# Mutating a helical minibinder against a bacterial DRTGG domain

The binder covered a mostly helical surface of a bacterial DRTGG domain-containing protein, where methionine, leucine and isoleucine side chains lay among charged and polar ones. All complexes were modelled, and the binding outcomes were predicted from them rather than measured.

Target sequence: MRLSEVKRILKAQVATGEDRLDMEIMAGAGGDLMSDILRGPKEGVLLLSGLNNIQSVRTAVIAGASALILVRDKIPDDDMKDQARENGLPLLTTPFTMFTACGRLFSAGLRGVEKKRPE

Starting binder, 86 residues in three helices: HEDEEEEEIRELQRRMARRLRKFGSPEEMMDVAMFLIEELTEILRRLIRELKEGGGDEEIKYTIRRAIKIIKFLREFIRELREQMQ

Here is the predicted structure of the unmutated complex.
Amino acid sequence: MRLSEVKRILKAQVATGEDRLDMEIMAGAGGDLMSDILRGPKEGVLLLSGLNNIQSVRTAVIAGASALILVRDKIPDDDMKDQARENGLPLLTTPFTMFTACGRLFSAGLRGVEKKRPE
Amino acid sequence: HEDEEEEEIRELQRRMARRLRKFGSPEEMMDVAMFLIEELTEILRRLIRELKEGGGDEEIKYTIRRAIKIIKFLREFIRELREQMQ
Repeated sequence: MRLSEVKRILKAQVATGEDRLDMEIMAGAGGDLMSDILRGPKEGVLLLSGLNNIQSVRTAVIAGASALILVRDKIPDDDMKDQARENGLPLLTTPFTMFTACGRLFSAGLRGVEKKRPE
Repeated sequence: HEDEEEEEIRELQRRMARRLRKFGSPEEMMDVAMFLIEELTEILRRLIRELKEGGGDEEIKYTIRRAIKIIKFLREFIRELREQMQ
């Protein structure tokens, strides 16, 4: 699905990267981003986080995320937005909680990052 | 099996190096790399504890091996970067 569709599903605000909403999203992951780095490179992965800090942006960049979504109406500061912009990482915010955001995306057909997909 | 694992780790290391270079300055690259080492070390300690407590399986052992290799790679990345800054 396109990141613009993700924005619609999550009623999201774009903090930076509005020119990249046509990106293809292949899968989603929520929670601790560092564990996903250890499992290998992933293309088209949307990351959802509750951590509103610069380290979340840095981790998402290193993980190779296609976009970063902050849940619970977190508002990134200017340092976070600048870092995301400089690295070409779309940064969005959603009013939903982590569970609801993940559930809405999963219901719309987005799958997780498991190496072998459960049926 | 082991050949696939080594190739996956090399690919991850190459991608991490490329992404680290996007941070603009050697000082920032080192800050990010040091942060990653700290986070991976904490994850590594947790996984080793799980292995000792009898919860370990091949998946945990595999993740431990990857974390160790990535930490070593990041340490070398920092060492080389510091040498270039002298």

Target residues are labelled as such below; all others belong to the binder.

## 1. Positions 36 and 39

With valine in place of Leu36 and tryptophan in place of Glu39, the modelled interaction got weaker than in the starting design. Trp39 added target Leu33 and Thr59 to its contacts, but the shorter Val36 lost target Met34, and Met16 lost target Ile37 and Ile62. The new packing apparently did not make up for the old.

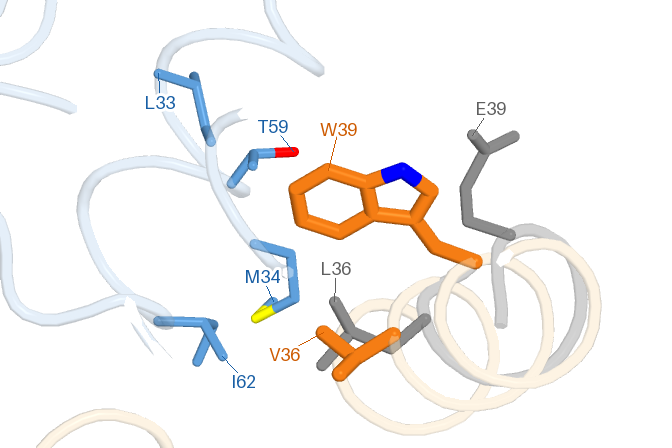
Trp39 and Val36 with target Leu33, Met34, Thr59 and Ile62; old side chains are gray, new ones orange and target residues blue. In every panel, a dashed line is a polar contact in that particular model; the text counts only contacts that most of the models share.

## 2. Positions 23, 39 and 59

Valine in place of Phe23, isoleucine in place of Glu39 and aspartate in place of Glu59 scored far below the starting design, still the current lead. No reliable binding arrangement emerged. Loop residue Phe23 had covered target Arg58, Val61, Ile62 and Gln83, a patch valine may be too short to span.

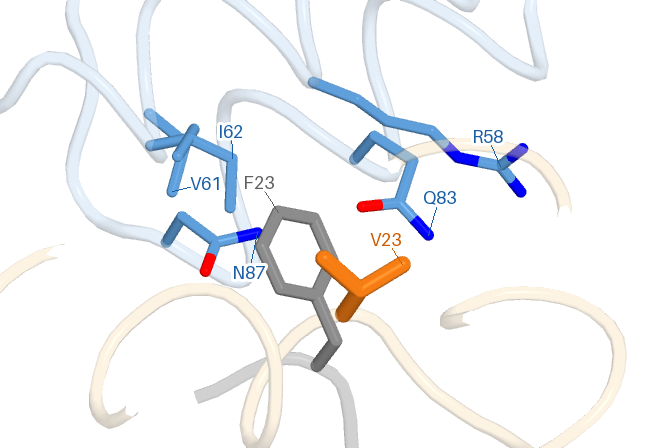
Valine in place of Phe23, with target Arg58, Val61, Ile62 and Gln83.

## 3. Positions 9, 22, 23 and 63

Leucine in place of Ile9, arginine in place of Lys22, and methionine in place of both Phe23 and Thr63 were computed to be favorable, making this variant the current lead. Arg22 hydrogen-bonded to target Asn87 and the backbone of target Glu86. Met23 kept most of the ring's contacts, while Met63 on helix 3 extended past target Leu38 to target Arg39. Leu9 made no lasting contact. Longer reach plausibly helped, though no mutation was isolated.

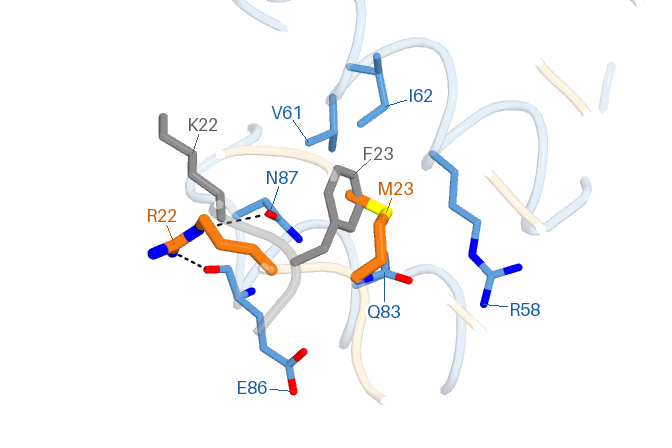
Met23 and Arg22 with target Arg58, Val61, Ile62, Glu86 and Asn87.

## 4. Positions 20, 22, 40 and 59

Alanine in place of both Leu20 and Glu59, isoleucine in place of Arg22 and tyrosine in place of Leu40 were expected to reduce affinity sharply. The binder could not be placed with confidence. Tyrosine may have crowded target Met34 and Leu38, and Ala59 could not preserve a salt bridge to target Arg39.

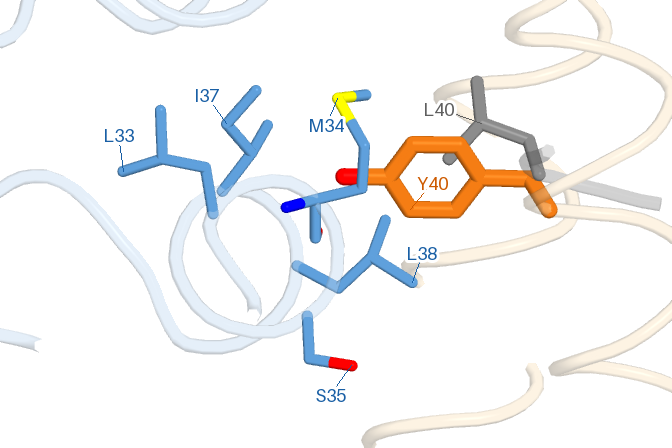
Tyrosine in place of Leu40, overlaid on the earlier pose, with target Met34 and Leu38.

## 5. Positions 22 and 23

Asparagine in place of Arg22 and histidine in place of Met23 made the modelled interaction much weaker. With no dependable complex, the cause was uncertain, but polar histidine probably suited target Val61 and Ile62 less well than methionine or phenylalanine.

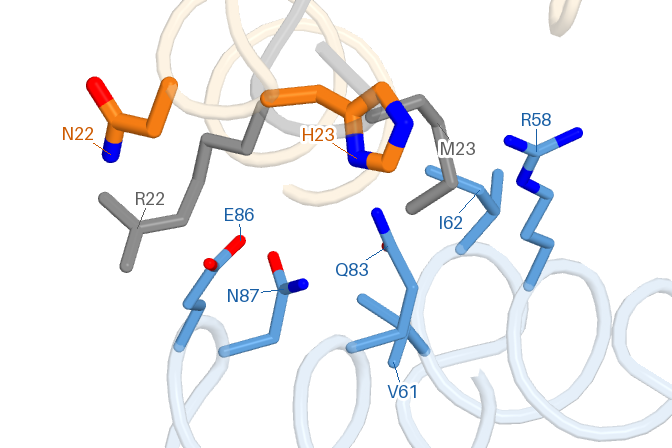
His23 and Asn22 with target Val61, Ile62, Glu86 and Asn87.

## 6. Positions 20 and 62

Methionine in place of Leu20 and asparagine in place of Tyr62 scored about level with the current lead and were not kept. Met20 preserved the nonpolar contact with target Ile62, and Tyr62 had only grazed the target, so there was seemingly little to lose.

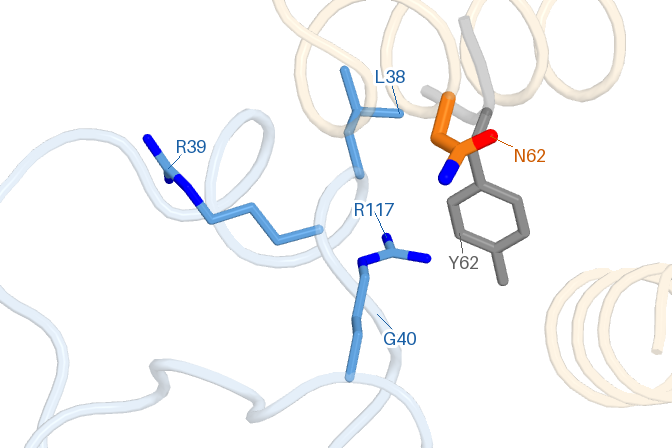
Asparagine in place of Tyr62, with target Leu38, Arg39 and Gly40.

## 7. Positions 40, 66 and 67

Methionine in place of Leu40, serine in place of Arg66 and glutamate in place of Ala67 were computed to be highly unfavorable. The binding geometry was unresolved. All three original residues had touched target Leu38; serine likely fell short of the backbone that arginine had hydrogen-bonded, and glutamate would have brought charge against a nonpolar side chain.

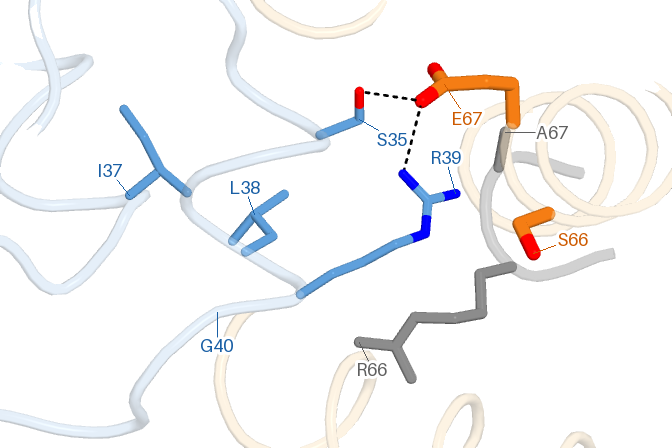
Ser66 and Glu67 with target Ile37, Leu38 and Arg39.

## 8. Positions 32 and 40

The variant with glutamate in place of Val32 and phenylalanine in place of Leu40 scored far below the current lead. Glu32 gained a salt bridge to target Arg58, and Phe40 reached target Ile37. However, Arg19 lost its backbone hydrogen bond to target Ile62, and Leu20 its packing there. The larger side chains may have pried helix 1 away.

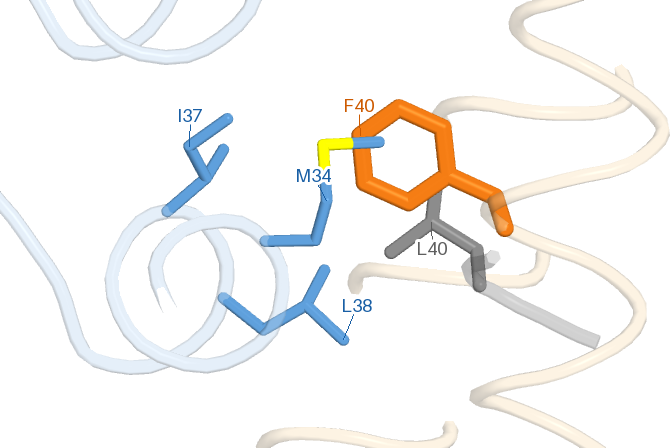
Phenylalanine in place of Leu40, with target Met34, Ile37 and Leu38.

## 9. Positions 29 and 35

With glutamine in place of Met29 and glycine in place of Phe35, the modelled interaction got stronger, and both were carried forward. Position 29 had no steady contact, and Gly35 nearly let go of target Gln55. Elsewhere, Arg19, Met23 and Val32 gained packing against target Gly64, Gln83 and Ile62, respectively. The pair perhaps let the helices settle differently.

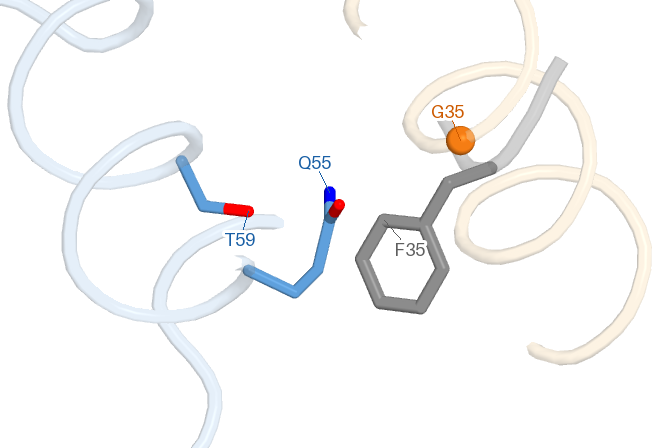
Glycine in place of Phe35, with target Gln55 and Thr59.

## 10. Positions 1, 20, 63 and 66

Glutamate in place of His1, isoleucine in place of Leu20, glutamine in place of Met63 and asparagine in place of Arg66 were expected to reduce affinity. Contacts at the first two positions were unchanged. Gln63 lost target Ser35, and Asn66 retained only a backbone hydrogen bond to target Leu38, suggesting thinner coverage by helix 3.

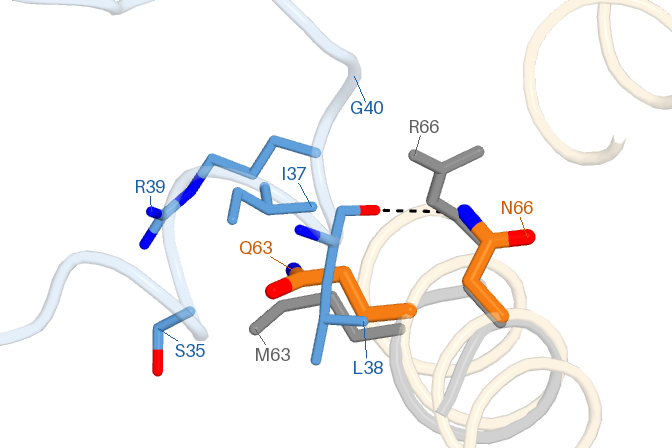
Gln63 and Asn66 with target Ser35, Ile37, Leu38 and Arg39.

## 11. Positions 22, 40 and 63

Serine in place of Arg22, arginine in place of Leu40 and aspartate in place of Met63 left the modelled interaction far weaker. Asp63 paired with target Arg39, but positions 40 and 63 both lost target Leu38, a poor partner for charges. The binder shifted, and the salt bridge from Arg46 to target Asp32 broke.

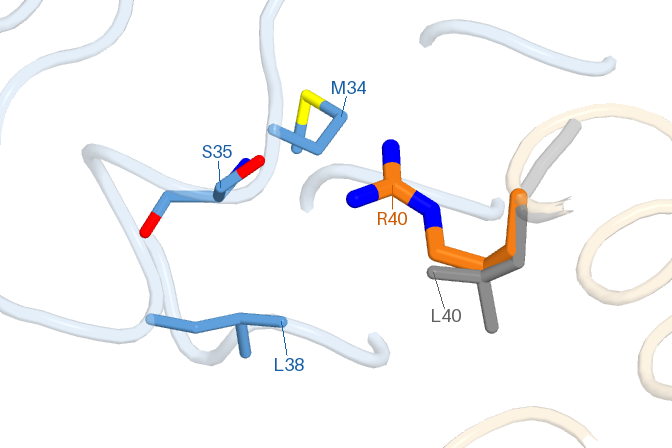
Arginine in place of Leu40, with target Met34, Ser35 and Leu38.

## 12. Positions 19 and 36

Leucine in place of Arg19 with valine in place of Leu36 was computed to be strongly unfavorable. Leu19 still touched target Ile62, but its side chain could not hydrogen-bond to that backbone. Val36 traded target Thr59 and Ile62 for target Met34. Either loss could have mattered.

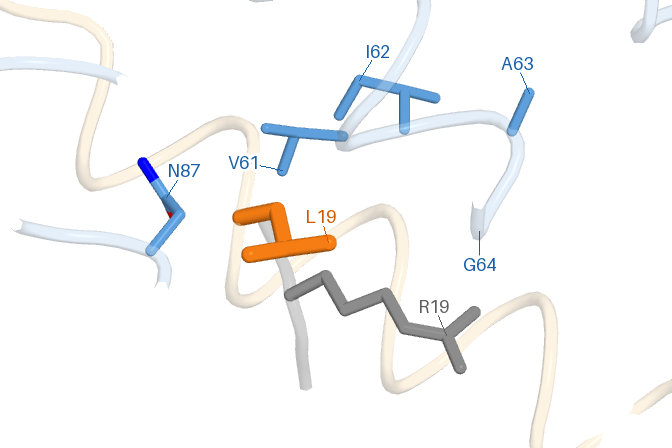
Leucine in place of Arg19, with target Val61, Ile62 and Gly64.

## 13. Positions 36, 62 and 74

Methionine in place of Leu36, leucine in place of Tyr62 and phenylalanine in place of Leu74 were expected to enhance affinity, and this variant became the current lead. Flexible Met36 spanned target Met34 and Ile62, which valine had never reached together, and Met16 also gained target Met34. Leu62 and Phe74 only brushed the target. Fuller nonpolar packing was a plausible explanation, though the credit belonged to the set.

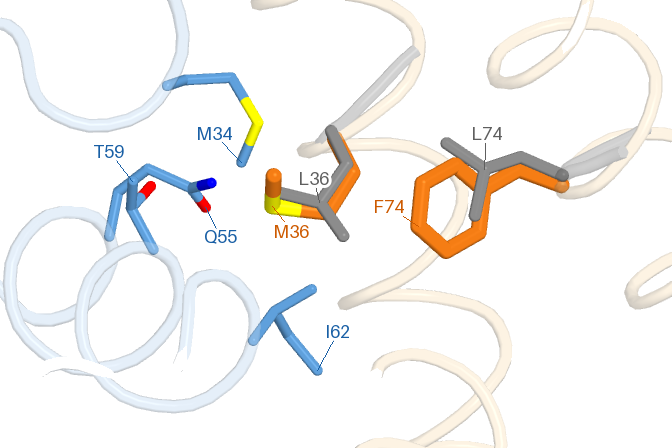
Met36 and Phe74 with target Met34, Thr59 and Ile62.

## 14. Positions 12, 19, 59 and 66

This variant had methionine in place of Leu12, glutamine in place of Arg19, isoleucine in place of Glu59 and lysine in place of Arg66. It scored below the current lead. Met12 and Lys66 kept their predecessors' contacts, while Gln19 moved its hydrogen bond to the backbone of target Val61. Positions 59 and 15 lost salt bridges to target Arg39 and Glu43, possibly loosening the rim.

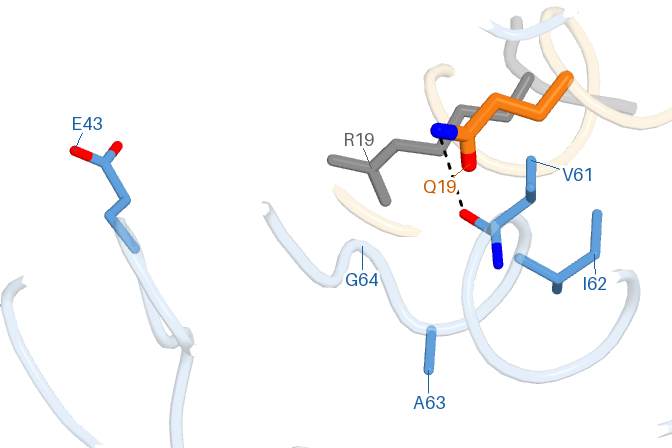
Glutamine in place of Arg19, with target Val61, Ile62 and Gly64.

## 15. Positions 8, 43 and 66

Given lysine in place of Glu8, leucine in place of Ile43 and asparagine in place of Arg66, the modelled interaction got weaker. Leu43 reached target Ser35 and Leu38, but positions 40 and 66 stopped packing against that leucine. Lys8 sat near target Lys115, where like charges may have repelled.

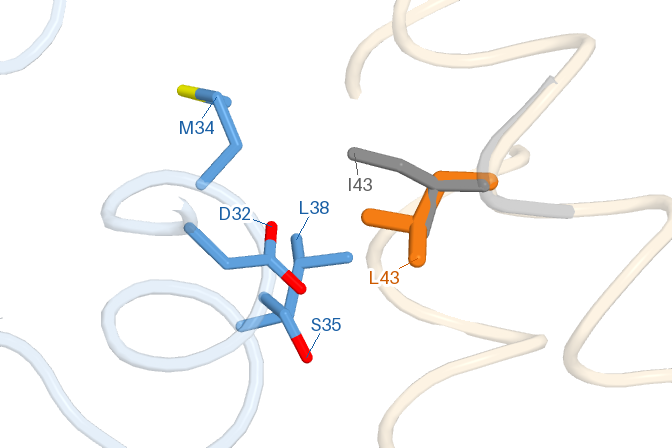
Leucine in place of Ile43, with target Met34, Ser35 and Leu38.

## 16. Positions 31, 39 and 55

Glutamate in place of Asp31, alanine in place of Glu39 and proline in place of Gly55 scored far below the current lead. Glu31 formed a salt bridge with target Arg58, but Ala39 gave up a hydrogen bond to target Thr59, and helix 1 lost packing. Proline, away from the target, may have strained its loop.

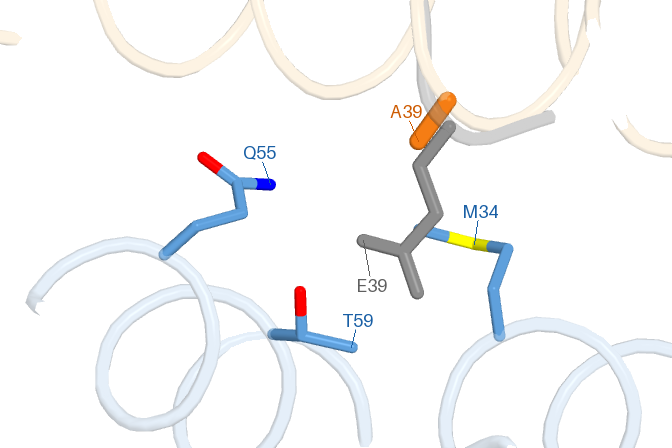
Alanine in place of Glu39, with target Met34, Gln55 and Thr59.

## 17. Positions 22, 46 and 67

Phenylalanine in place of Arg22, tyrosine in place of Arg46 and leucine in place of Ala67 were expected to reduce affinity greatly. Neutral Tyr46 kept neither the salt bridge to target Asp32 nor the hydrogen bond to target Ser35, a likely cost. The other two positions had little contact before or after.

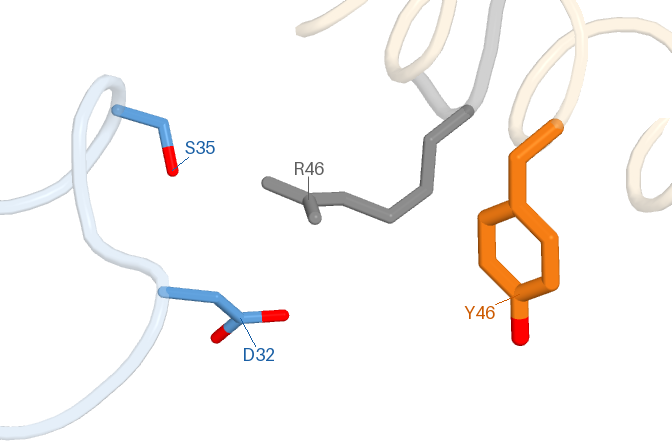
Tyrosine in place of Arg46, with target Asp32 and Ser35.

## What this target wants from a binder

Variant 13 was the best overall, scoring far above the start with a confidently predicted interface. It combined the mutations of variants 3, 9 and 13.

Final sequence: HEDEEEEELRELQRRMARRLRRMGSPEEQMDVAMGMIEELTEILRRLIRELKEGGGDEEIKLMIRRAIKIIKFFREFIRELREQMQ

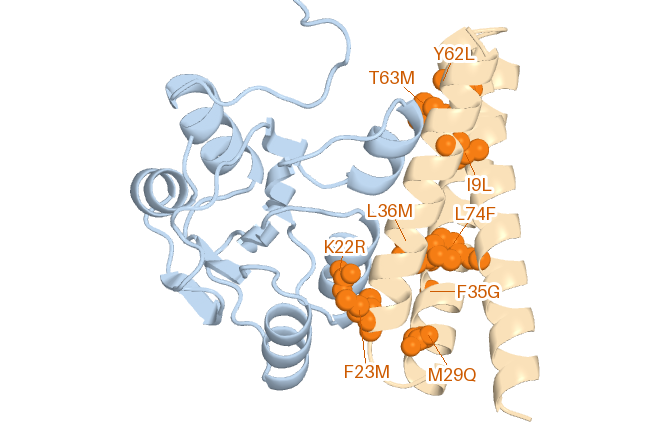
The final complex, with the target pale blue, the binder pale orange and side chains that differ from the start as orange spheres.

The predictions favored nonpolar, mostly aliphatic side chains over target Met34, Leu38 and Ile62, supplied by Met16, Leu20, Met23, Val32, Met36, Leu40, Ile43 and Met63. Around these, they favored long polar side chains: Arg19 and Arg66 bonding to the target backbone, Glu39 to target Thr59, and Arg15, Arg46 and Glu59 pairing with target Glu43, Asp32 and Arg39. The rings at positions 35 and 62 appeared dispensable.

They disfavored variants with valine at 36, rings or charge at 40, valine or histidine at 23, or replacements of Arg19, Glu39, Arg46 or Arg66. New salt bridges did not rescue variants that lost packing elsewhere. Because mutations always came in groups, each single-position preference remains an inference.